The target was PqqD, a small protein from a bacterial pathway that makes the redox cofactor pyrroloquinoline quinone; the stretch modelled may be one domain of it.

Target (PqqD): MGWTRSSTPRLARGVRLRWDPGRGRHLLLLPERVVVLNETAGAILELCDGERPVSDVVREMEARYGARGIESDVLEFLERMNEEGWIT

The binder was a nanobody, a single antibody domain that recognises its target mainly through three loops, CDR1 to CDR3.

Starting nanobody: QVQLQESGGGLVQAGDSLRLSCTTSGSTLSRFVLGWFRQAPGEEREFGASITRLGRTNYADSVKGRFTISRDNAKNTVYLQMNSLKAEDTAVYYCAAEKIKIGSMEPTFDYWGQGTQVTVSS

Folding the sequences together gives this model.
Amino acid sequence: MGWTRSSTPRLARGVRLRWDPGRGRHLLLLPERVVVLNETAGAILELCDGERPVSDVVREMEARYGARGIESDVLEFLERMNEEGWIT
Amino acid sequence: QVQLQESGGGLVQAGDSLRLSCTTSGSTLSRFVLGWFRQAPGEEREFGASITRLGRTNYADSVKGRFTISRDNAKNTVYLQMNSLKAEDTAVYYCAAEKIKIGSMEPTFDYWGQGTQVTVSS
């Protein structure tokens, strides 16, 4: 939907993020299933607290991973999360 | 292309220690999540340990406290230190690497080594 640098995403009601030490992955816990996340997906969603704008999420991810120019990748991921109803 | 080569396997006694190594070529180790998996005869390959790009380590319950994964970026090598070995640890051990992507679901390891045999006699 129209996610931008200034948007402040958060996990939707009934969606939770949990670390699973047995898999070494974050899990997205949904009402009827579980989705395994890669390292960066988990890190992005940990930063989605309803107050932090996407631009700050991108900055933090760039710093953590020594990356540049990942804004479109982050927005694309958040758009897919939104299409599923997993963030607001 | 990334090529992975394991070494350090062999025959040991229960209670012994053994260190496995895995070297990479074609790309630097620092750009991957790295893992060790194992496969006992007649069993499916199972997760043993992983280490993320940023150094977070994760272990299967069956090896937690006995195995330690580490990485040495200067030597382009990942290690598995295996202590207090048991007969149940007998398996072929595989090194694996996952290319880091931004925001992916259902991740898989992209590259695999040929495996090294570890045999623990009682």
């Amino acid at each position: 939907m129209g996610w931008t640098r200034s948007s402040t995403p958060r996990l939707a009601r009934g969606v939770r993020l949990r670390w699973d030490p047995g898999r070494g992955r974050h899990l997205l816990l949904l009402p009827e299933r579980v989705v395994v996340l890669n390292e960066t997906a988990g890190a992005i969603l940990e930063l989605c607290d309803g107050e932090r704008p996407v631009s700050d999420v991108v900055r933090e991810m760039e710093a953590r991973y020594g990356a540049r120019g990942i804004e479109s990748d982050v927005l694309e991921f958040l758009e897919r999360m939104n299409e599923e109803g997993w963030i607001t | 292309q990334v090529q992975l080569q394991e070494s350090g396997g062999g025959l040991v006694q229960a209670g012994d220690s053994l260190r496995l190594s895995c070297t990479t070529s074609g790309s630097t180790l620092s750009r991957f999540v790295l893992g060790w998996f194992r496969q006992a005869p007649g069993e499916e390959r199972e997760f043993g340990a992983s280490i993320t790009r940023l150094g977070r380590t994760n272990y299967a319950d069956s090896v937690k406290g006995r195995f330690t994964i580490s990485r040495d970026n200067a030597k382009n090598t990942v290690y598995l230190q295996m202590n207090s070995l048991k007969a149940e640890d007998t398996a072929v051990y595989y090194c694996a690497a996952e290319k880091i992507k931004i925001g992916s679901m259902e991740p898989t390891f992209d590259y695999w080594g040929q495996g090294t045999q570890v045999t623990v006699s009682s």

Residues are numbered sequentially along each chain as shown, not by an antibody scheme. The structures and the outcomes described here were all computed by models; none was measured in an experiment.

The site on PqqD combined several kinds of surface. Strand residues W19, G24, R25, V35 and V36 lay beside a loop containing L37 and N38, and helical residues E39, T40, R64, Y65, I70, D73 and V74 completed it. It therefore offered greasy patches, charged side chains and exposed backbone. In the starting nanobody, CDR3 supplied most of the contacts: I102 packed against T40, I70, D73 and V74, E98 formed a salt bridge with R25, and S104 and E106 paired backbone to backbone with N38 and V36. CDR2 reached R64, Y65, E39, W19 and G24. This design was the first reference.

The first mutant carried L to F at position 54, in CDR2. Given this change, the model would expect binding that is diminished, and the reference stood. L54 had packed on target residues R64 and Y65. The mutant's complex could not be modelled with confidence, so the fate of those contacts is unknown. Phenylalanine is also greasy but larger, and the extra bulk may have fitted poorly.

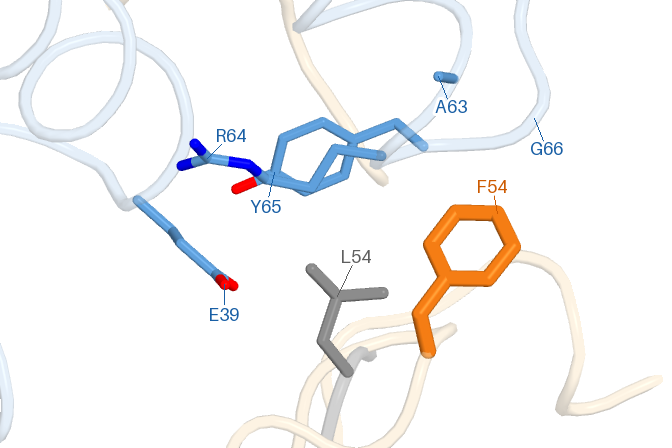
Close-up of L to F at position 54, with the old side chain in gray, the new one in orange and target residues E39, A63, R64, Y65 and G66 in blue. Each close-up shows one of several predicted models, with close polar atoms joined by dashes; the text goes by what most predictions agree on, which may be fewer bonds.

The next mutant combined N to Q at position 58, in CDR2, with S to T at position 104, in CDR3. Introduced into the binder, the pair gave a predicted affinity that was compromised, and the reference was kept. N58 had packed on the target's W19 and G24, while S104 had packed on N38 and bonded to it through its backbone. Both new side chains were larger, which may have disturbed close contacts, but no reliable pose emerged to show this, and the two effects cannot be separated.

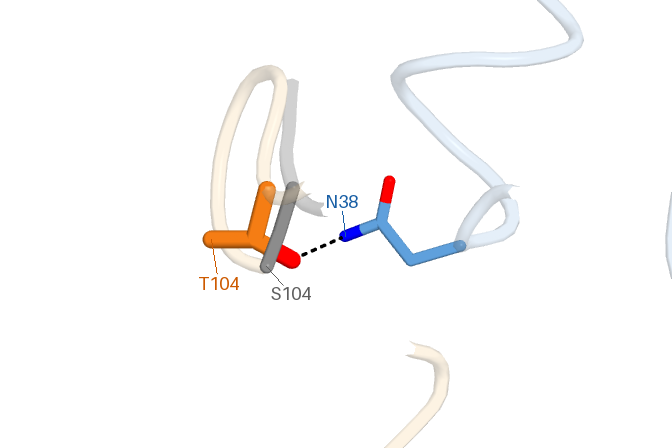
Close-up of S to T at position 104, beside target residue N38.

Another mutant joined Y to V at position 59, in CDR2, to S to N at position 104. The pair appeared detrimental to binding in the model, so the reference did not change. Y59 had only grazed the target's P21, whereas S104 sat directly against N38. Asparagine is polar, like serine, but bulkier, so size is a possible reason for the loss. The pose was again too uncertain to read, and the share of each change stayed open.

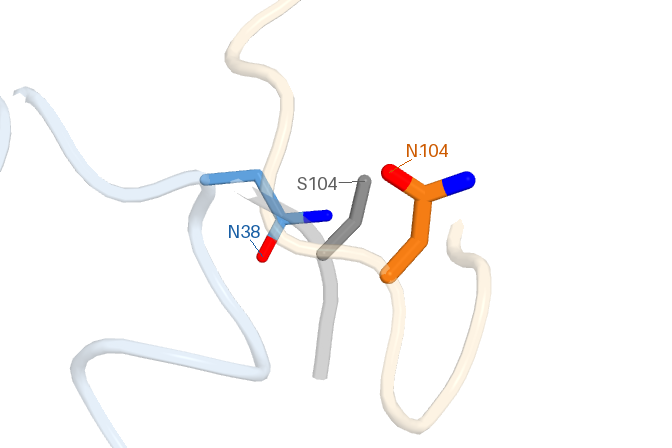
Close-up of S to N at position 104, beside target residue N38.

Y to W at position 59 was then tried with F to E at position 109, near the end of CDR3. Given these changes, the model would expect binding that is essentially unaltered, and the earlier reference was retained. The nanobody nevertheless settled differently on PqqD. V33 now packed on E39 and Y65, and F47 on G24, while T52 lost its contacts with E39 and R53 its hydrogen bond to the backbone of Y65. W59 made only marginal contact with W19 and P21, and E109 had no steady contact. The gains and losses may roughly have cancelled.

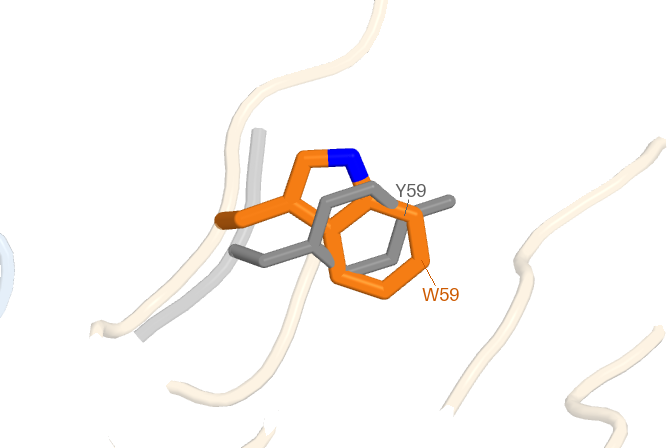
Close-up of Y to W at position 59, with the old binder laid onto the new pose and no target residue close enough to be drawn.

The following mutant paired L to A at position 54 with F to H at position 109. Introduced into the binder, these changes gave a predicted affinity that was improved, and the mutant became the new reference. A54 still packed on the target's R64 but no longer on Y65; H109 had no steady contact, where F109 had lightly touched R25. The pose shifted, with the same gains at V33 and F47 and the same losses at T52 and R53 as in the previous mutant. Since that mutant had shown no clear gain, the shift alone does not explain this one. Less bulk at position 54 may have helped, but the pair was not separated.

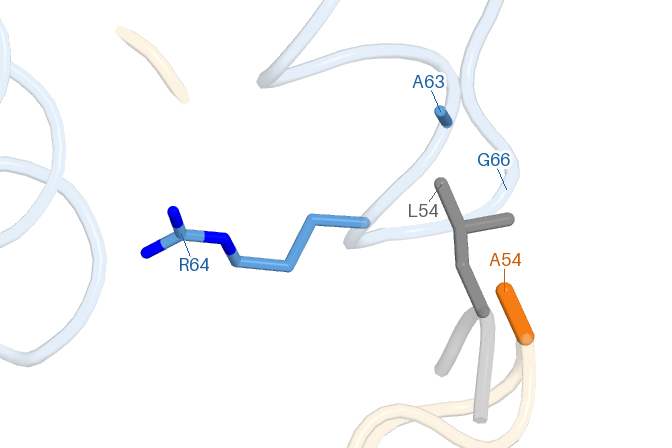
Close-up of L to A at position 54, with the old binder laid onto the new pose and target residues A63, R64 and G66 shown.

On this new reference, R to I at position 53, in CDR2, was combined with G to Y at position 103, in CDR3. The pair appeared strongly detrimental to binding in the model, and the reference stayed. In the shifted pose, the side chain of R53 hydrogen-bonded to the backbone of the target's G66, and the backbone of G103 bonded to R80. Isoleucine cannot form hydrogen bonds through its side chain, and tyrosine adds much bulk where glycine had none. Either could have contributed, though the mutant had no dependable pose.

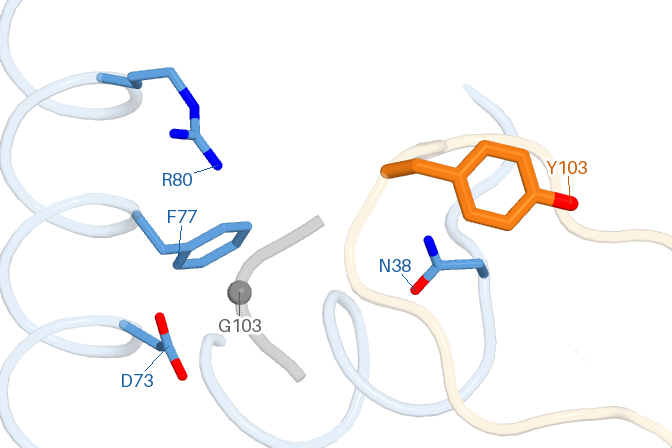
Close-up of G to Y at position 103, with the mutant laid onto the earlier design's pose and target residues N38, D73, F77 and R80 shown.

I to W at position 100 and E to L at position 106, both in CDR3, came next. Given these changes, the model would expect binding that is greatly diminished, and the reference was unchanged. I100 had packed among the target's E39, T40 and Y65, and E106 had bonded through its backbone to N38. Tryptophan may have been too large for the space isoleucine filled, while leucine removed a negative charge. The pose was not reliable enough to divide the blame.

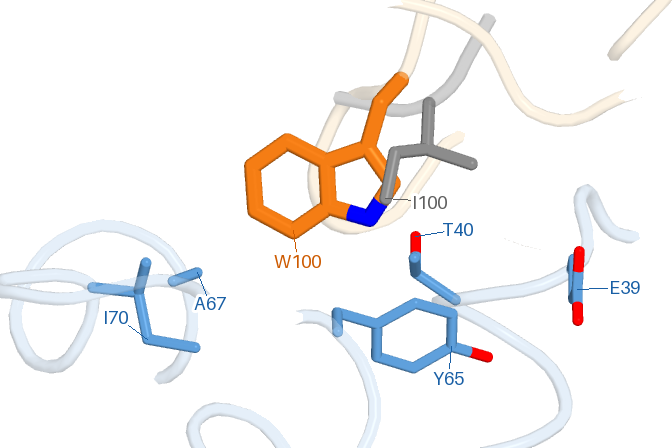
Close-up of I to W at position 100, among target residues E39, T40, Y65, A67 and I70.

The next mutant carried a single change, S to I at position 104. Introduced into the binder, it gave a predicted affinity that was compromised, and the reference was kept. The backbone hydrogen bond to the target's N38 survived. Nearby, M105 gained packing on W86 while I102 lost packing on M61. These contacts do not settle the matter, but the larger side chain may have strained a close fit.

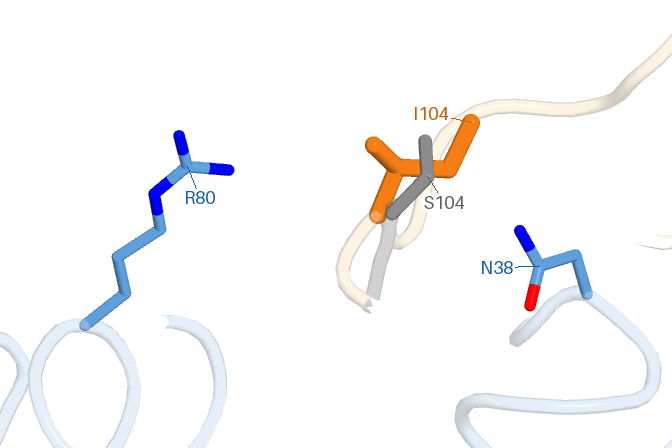
Close-up of S to I at position 104, with target residues N38 and R80.

T to M at position 52, in CDR2, was tested with G to S at position 103. The pair appeared strongly detrimental to binding in the model, so the reference remained. The side chain of T52 had hydrogen-bonded to the backbone of R64 and packed on R64 and Y65; G103 had bonded to R80 through its backbone. Methionine lacks threonine's hydroxyl, which may have cost that bond. No trustworthy pose was available to confirm it, and serine at 103 may have contributed as well.

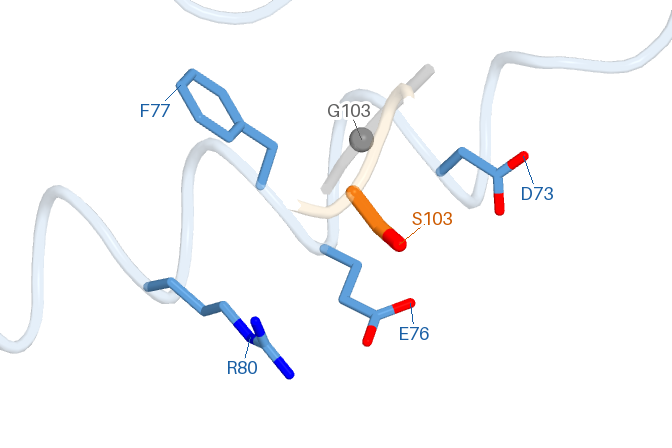
Close-up of G to S at position 103, with target residues D73, E76, F77 and R80.

The next mutant joined R to D at position 56, in CDR2, to T to L at position 108, in CDR3. Given these changes, the model would expect binding that is diminished, and the reference was not replaced. R56 had packed on the target's R64 despite their like charges. D56 carried the opposite charge yet only grazed R64, and T52 also lost its packing there. L108 still packed on N38, as T108 had, while I102 lost M61. Lost packing around R64 may have outweighed any relief from charge repulsion.

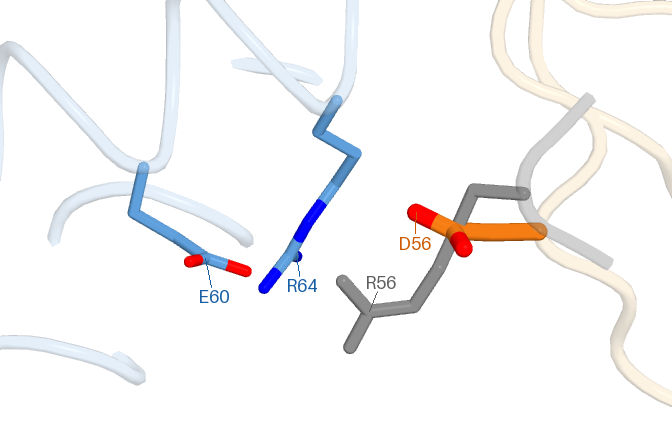
Close-up of R to D at position 56, with target residues E60 and R64.

T to Y at position 52 was combined with M to V at position 105, in CDR3. Introduced into the binder, the pair gave a predicted affinity that was severely compromised, and the reference stood. T52 had held the backbone of R64 and packed on Y65, and M105 had packed on the target's L37, F77 and M81. Tyrosine is far bulkier than threonine, and valine is shorter than methionine, so either fit may have suffered. The uncertain pose left the two unresolved.

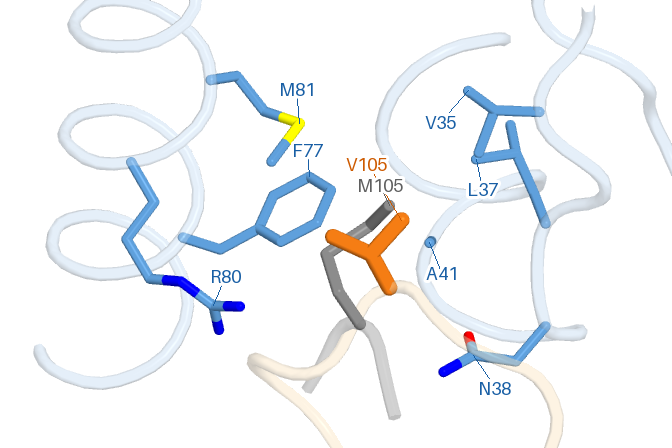
Close-up of M to V at position 105, among target residues V35, L37, N38, A41, F77, R80 and M81.

I to S at position 100 was made alone. It appeared strongly detrimental to binding in the model, and the reference was retained. I100 had packed on the target's E39, T40 and Y65. Serine is small and polar, so the likely reason is the loss of greasy packing, although the mutant's own pose could not be trusted. With no second change present, the predicted loss belongs to this position.

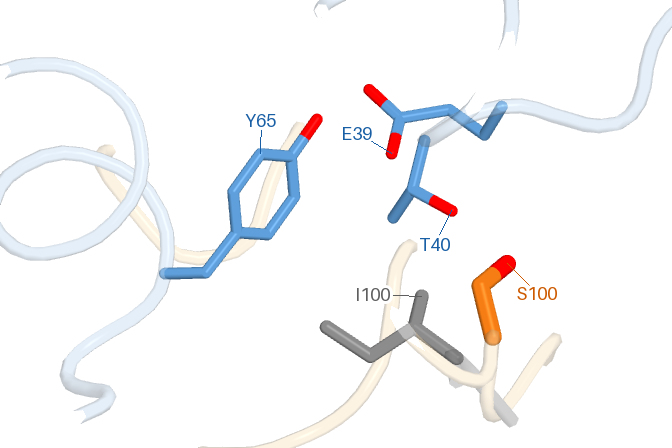
Close-up of I to S at position 100, with target residues E39, T40 and Y65.

Y replaced R at position 56 in another single mutant. Given this change, the model would expect binding that is improved, and the mutant became the new reference. Y56 kept the packing on the target's R64 but removed the like charge that R56 had placed beside it. F37, a framework residue, also gained packing on G24. An uncharged aromatic ring may suit R64 because it offers a broad surface without repulsion.

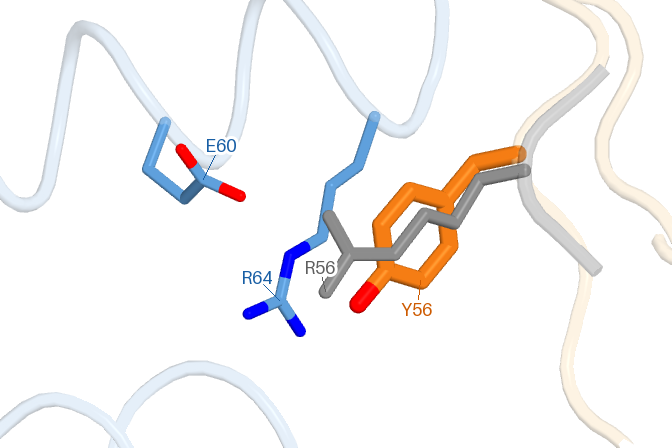
Close-up of R to Y at position 56, with target residues E60 and R64.

M to A at position 105 was then examined alone. Introduced into the binder, it gave a predicted affinity that was compromised, and the reference did not change. M105 had packed on L37, F77 and M81; A105 kept only M81. It gained a backbone pairing with N38, and G103 bonded through its backbone to R80, but I100 lost E39 and I102 lost M61 and Y65. The small side chain probably left too much greasy surface unfilled for the new hydrogen bonds to repay.

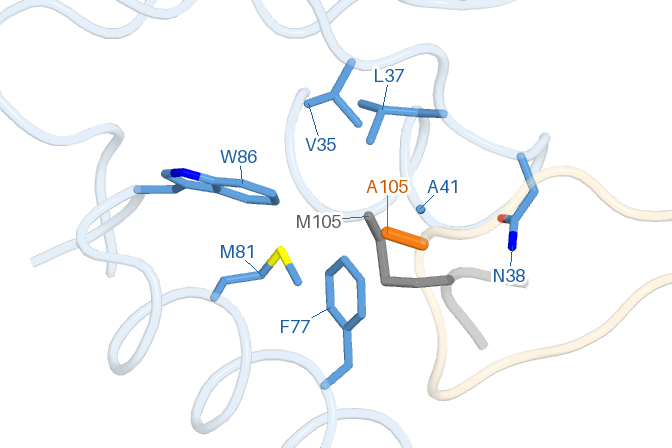
Close-up of M to A at position 105, among target residues V35, L37, N38, A41, F77, M81 and W86.

The next mutant combined S to A at position 104 with D to R at position 110, at the end of CDR3. The pair appeared beneficial to binding in the model, and this mutant became the new reference. A104 kept the backbone hydrogen bond to the target's N38. D110 had formed a salt bridge with R25; R110 gave that up and sat near R25 with a like charge, but its side chain hydrogen-bonded to the backbone of R23 and G24. M105 also gained W86 and a backbone pairing with N38, while I100 lost E39. The new bonds may have repaid the lost salt bridge, but the credit cannot be divided.

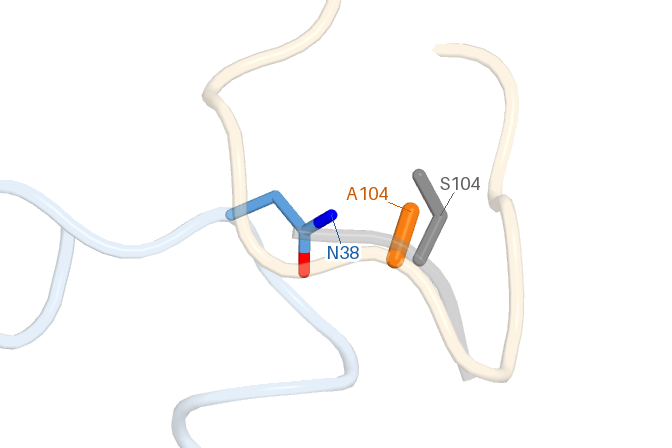
Close-up of S to A at position 104, beside target residue N38.

T to G at position 108 and H to F at position 109 were introduced together. Given these changes, the model would expect binding that is greatly diminished, and the reference was kept. T108 had bonded to the target's R25 through its backbone, and G108 merely brushed it. F109 did pack on R25, where H109 had no steady contact. Elsewhere, F37 lost R23 and G24, while F47 moved its backbone pairing from P21 to G22. Glycine's flexibility may have loosened this stretch of CDR3, though the pair leaves that unproven.

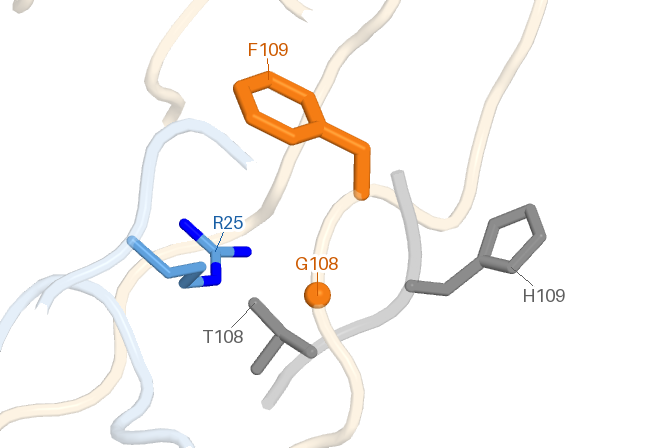
Close-up of T to G at position 108 and H to F at position 109, with target residue R25.

I to L at position 100 was paired with P to G at position 107, also in CDR3. Introduced into the binder, the two gave a predicted affinity that was compromised, and the reference remained. L100 kept Y65 and gained E39 but lost T40. P107 had packed on the target's R25 and V36, whereas G107 only skimmed N38. Glycine has no side chain to fill that space, a plausible source of the loss, although leucine's altered packing may also have mattered.

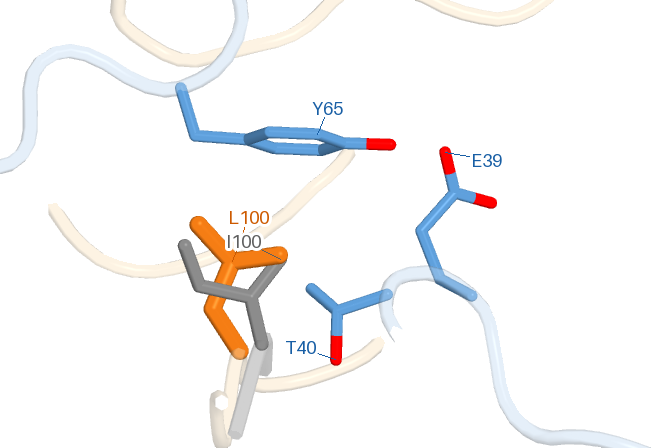
Close-up of I to L at position 100, with target residues E39, T40 and Y65.

F to Y at position 32, in CDR1, was a single change. It appeared inconsequential for binding in the model, and the reference was carried forward as it stood. Neither F32 nor Y32 had steady contact with PqqD, so the added hydroxyl had no evident partner on the target.

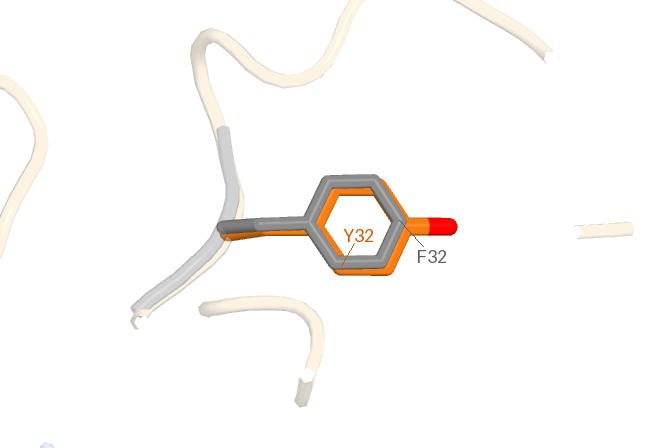
Close-up of F to Y at position 32, with no target residue close enough to be drawn.

The best design overall was therefore the mutant that had introduced A104 and R110. It also carried A54, Y56 and H109, and its binding was predicted to be far better than that of the starting nanobody.

Best design: QVQLQESGGGLVQAGDSLRLSCTTSGSTLSRFVLGWFRQAPGEEREFGASITRAGYTNYADSVKGRFTISRDNAKNTVYLQMNSLKAEDTAVYYCAAEKIKIGAMEPTHRYWGQGTQVTVSS

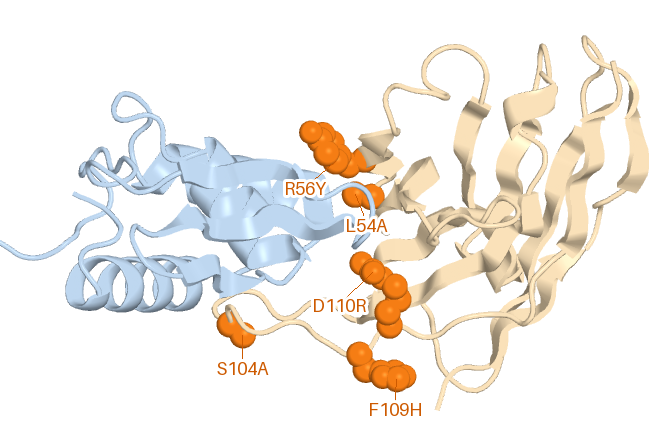
The whole complex of the best design, with PqqD in pale blue, the nanobody in pale orange and the side chains that differ from the start as orange spheres.

For this target, the predictions favor a CDR3 that combines greasy packing with backbone hydrogen bonds. Position 100 wants a medium-sized greasy side chain against T40 and Y65: serine alone was predicted to be far worse, and tryptophan and leucine fared poorly in pairs. Position 105 wants the length of methionine; alanine alone weakened the prediction, and valine did so in a pair. Position 104 seems to want a small residue beside N38, since isoleucine alone was unfavorable, threonine and asparagine failed in pairs, and alanine belonged to a favorable one. Its backbone can hold N38 whatever the side chain.

In CDR2, position 56 favors an uncharged aromatic residue that packs on R64. Small alanine at position 54 is promising and bulky phenylalanine is not, though alanine was never tested alone. Threonine at 52 and arginine at 53 are best kept for their bonds to the target's backbone, and glycine at 103 is best left alone; the evidence for all three comes only from pairs.

Near R25, arginine at 110 may serve by reaching the backbone of R23 and G24, while proline at 107 and threonine at 108 look worth keeping, again on paired evidence. The predictions advise against adding bulk where CDR3 lies close to N38, trimming the greasy side chains at 100 and 105, or trading packing on R64 for an opposite charge alone.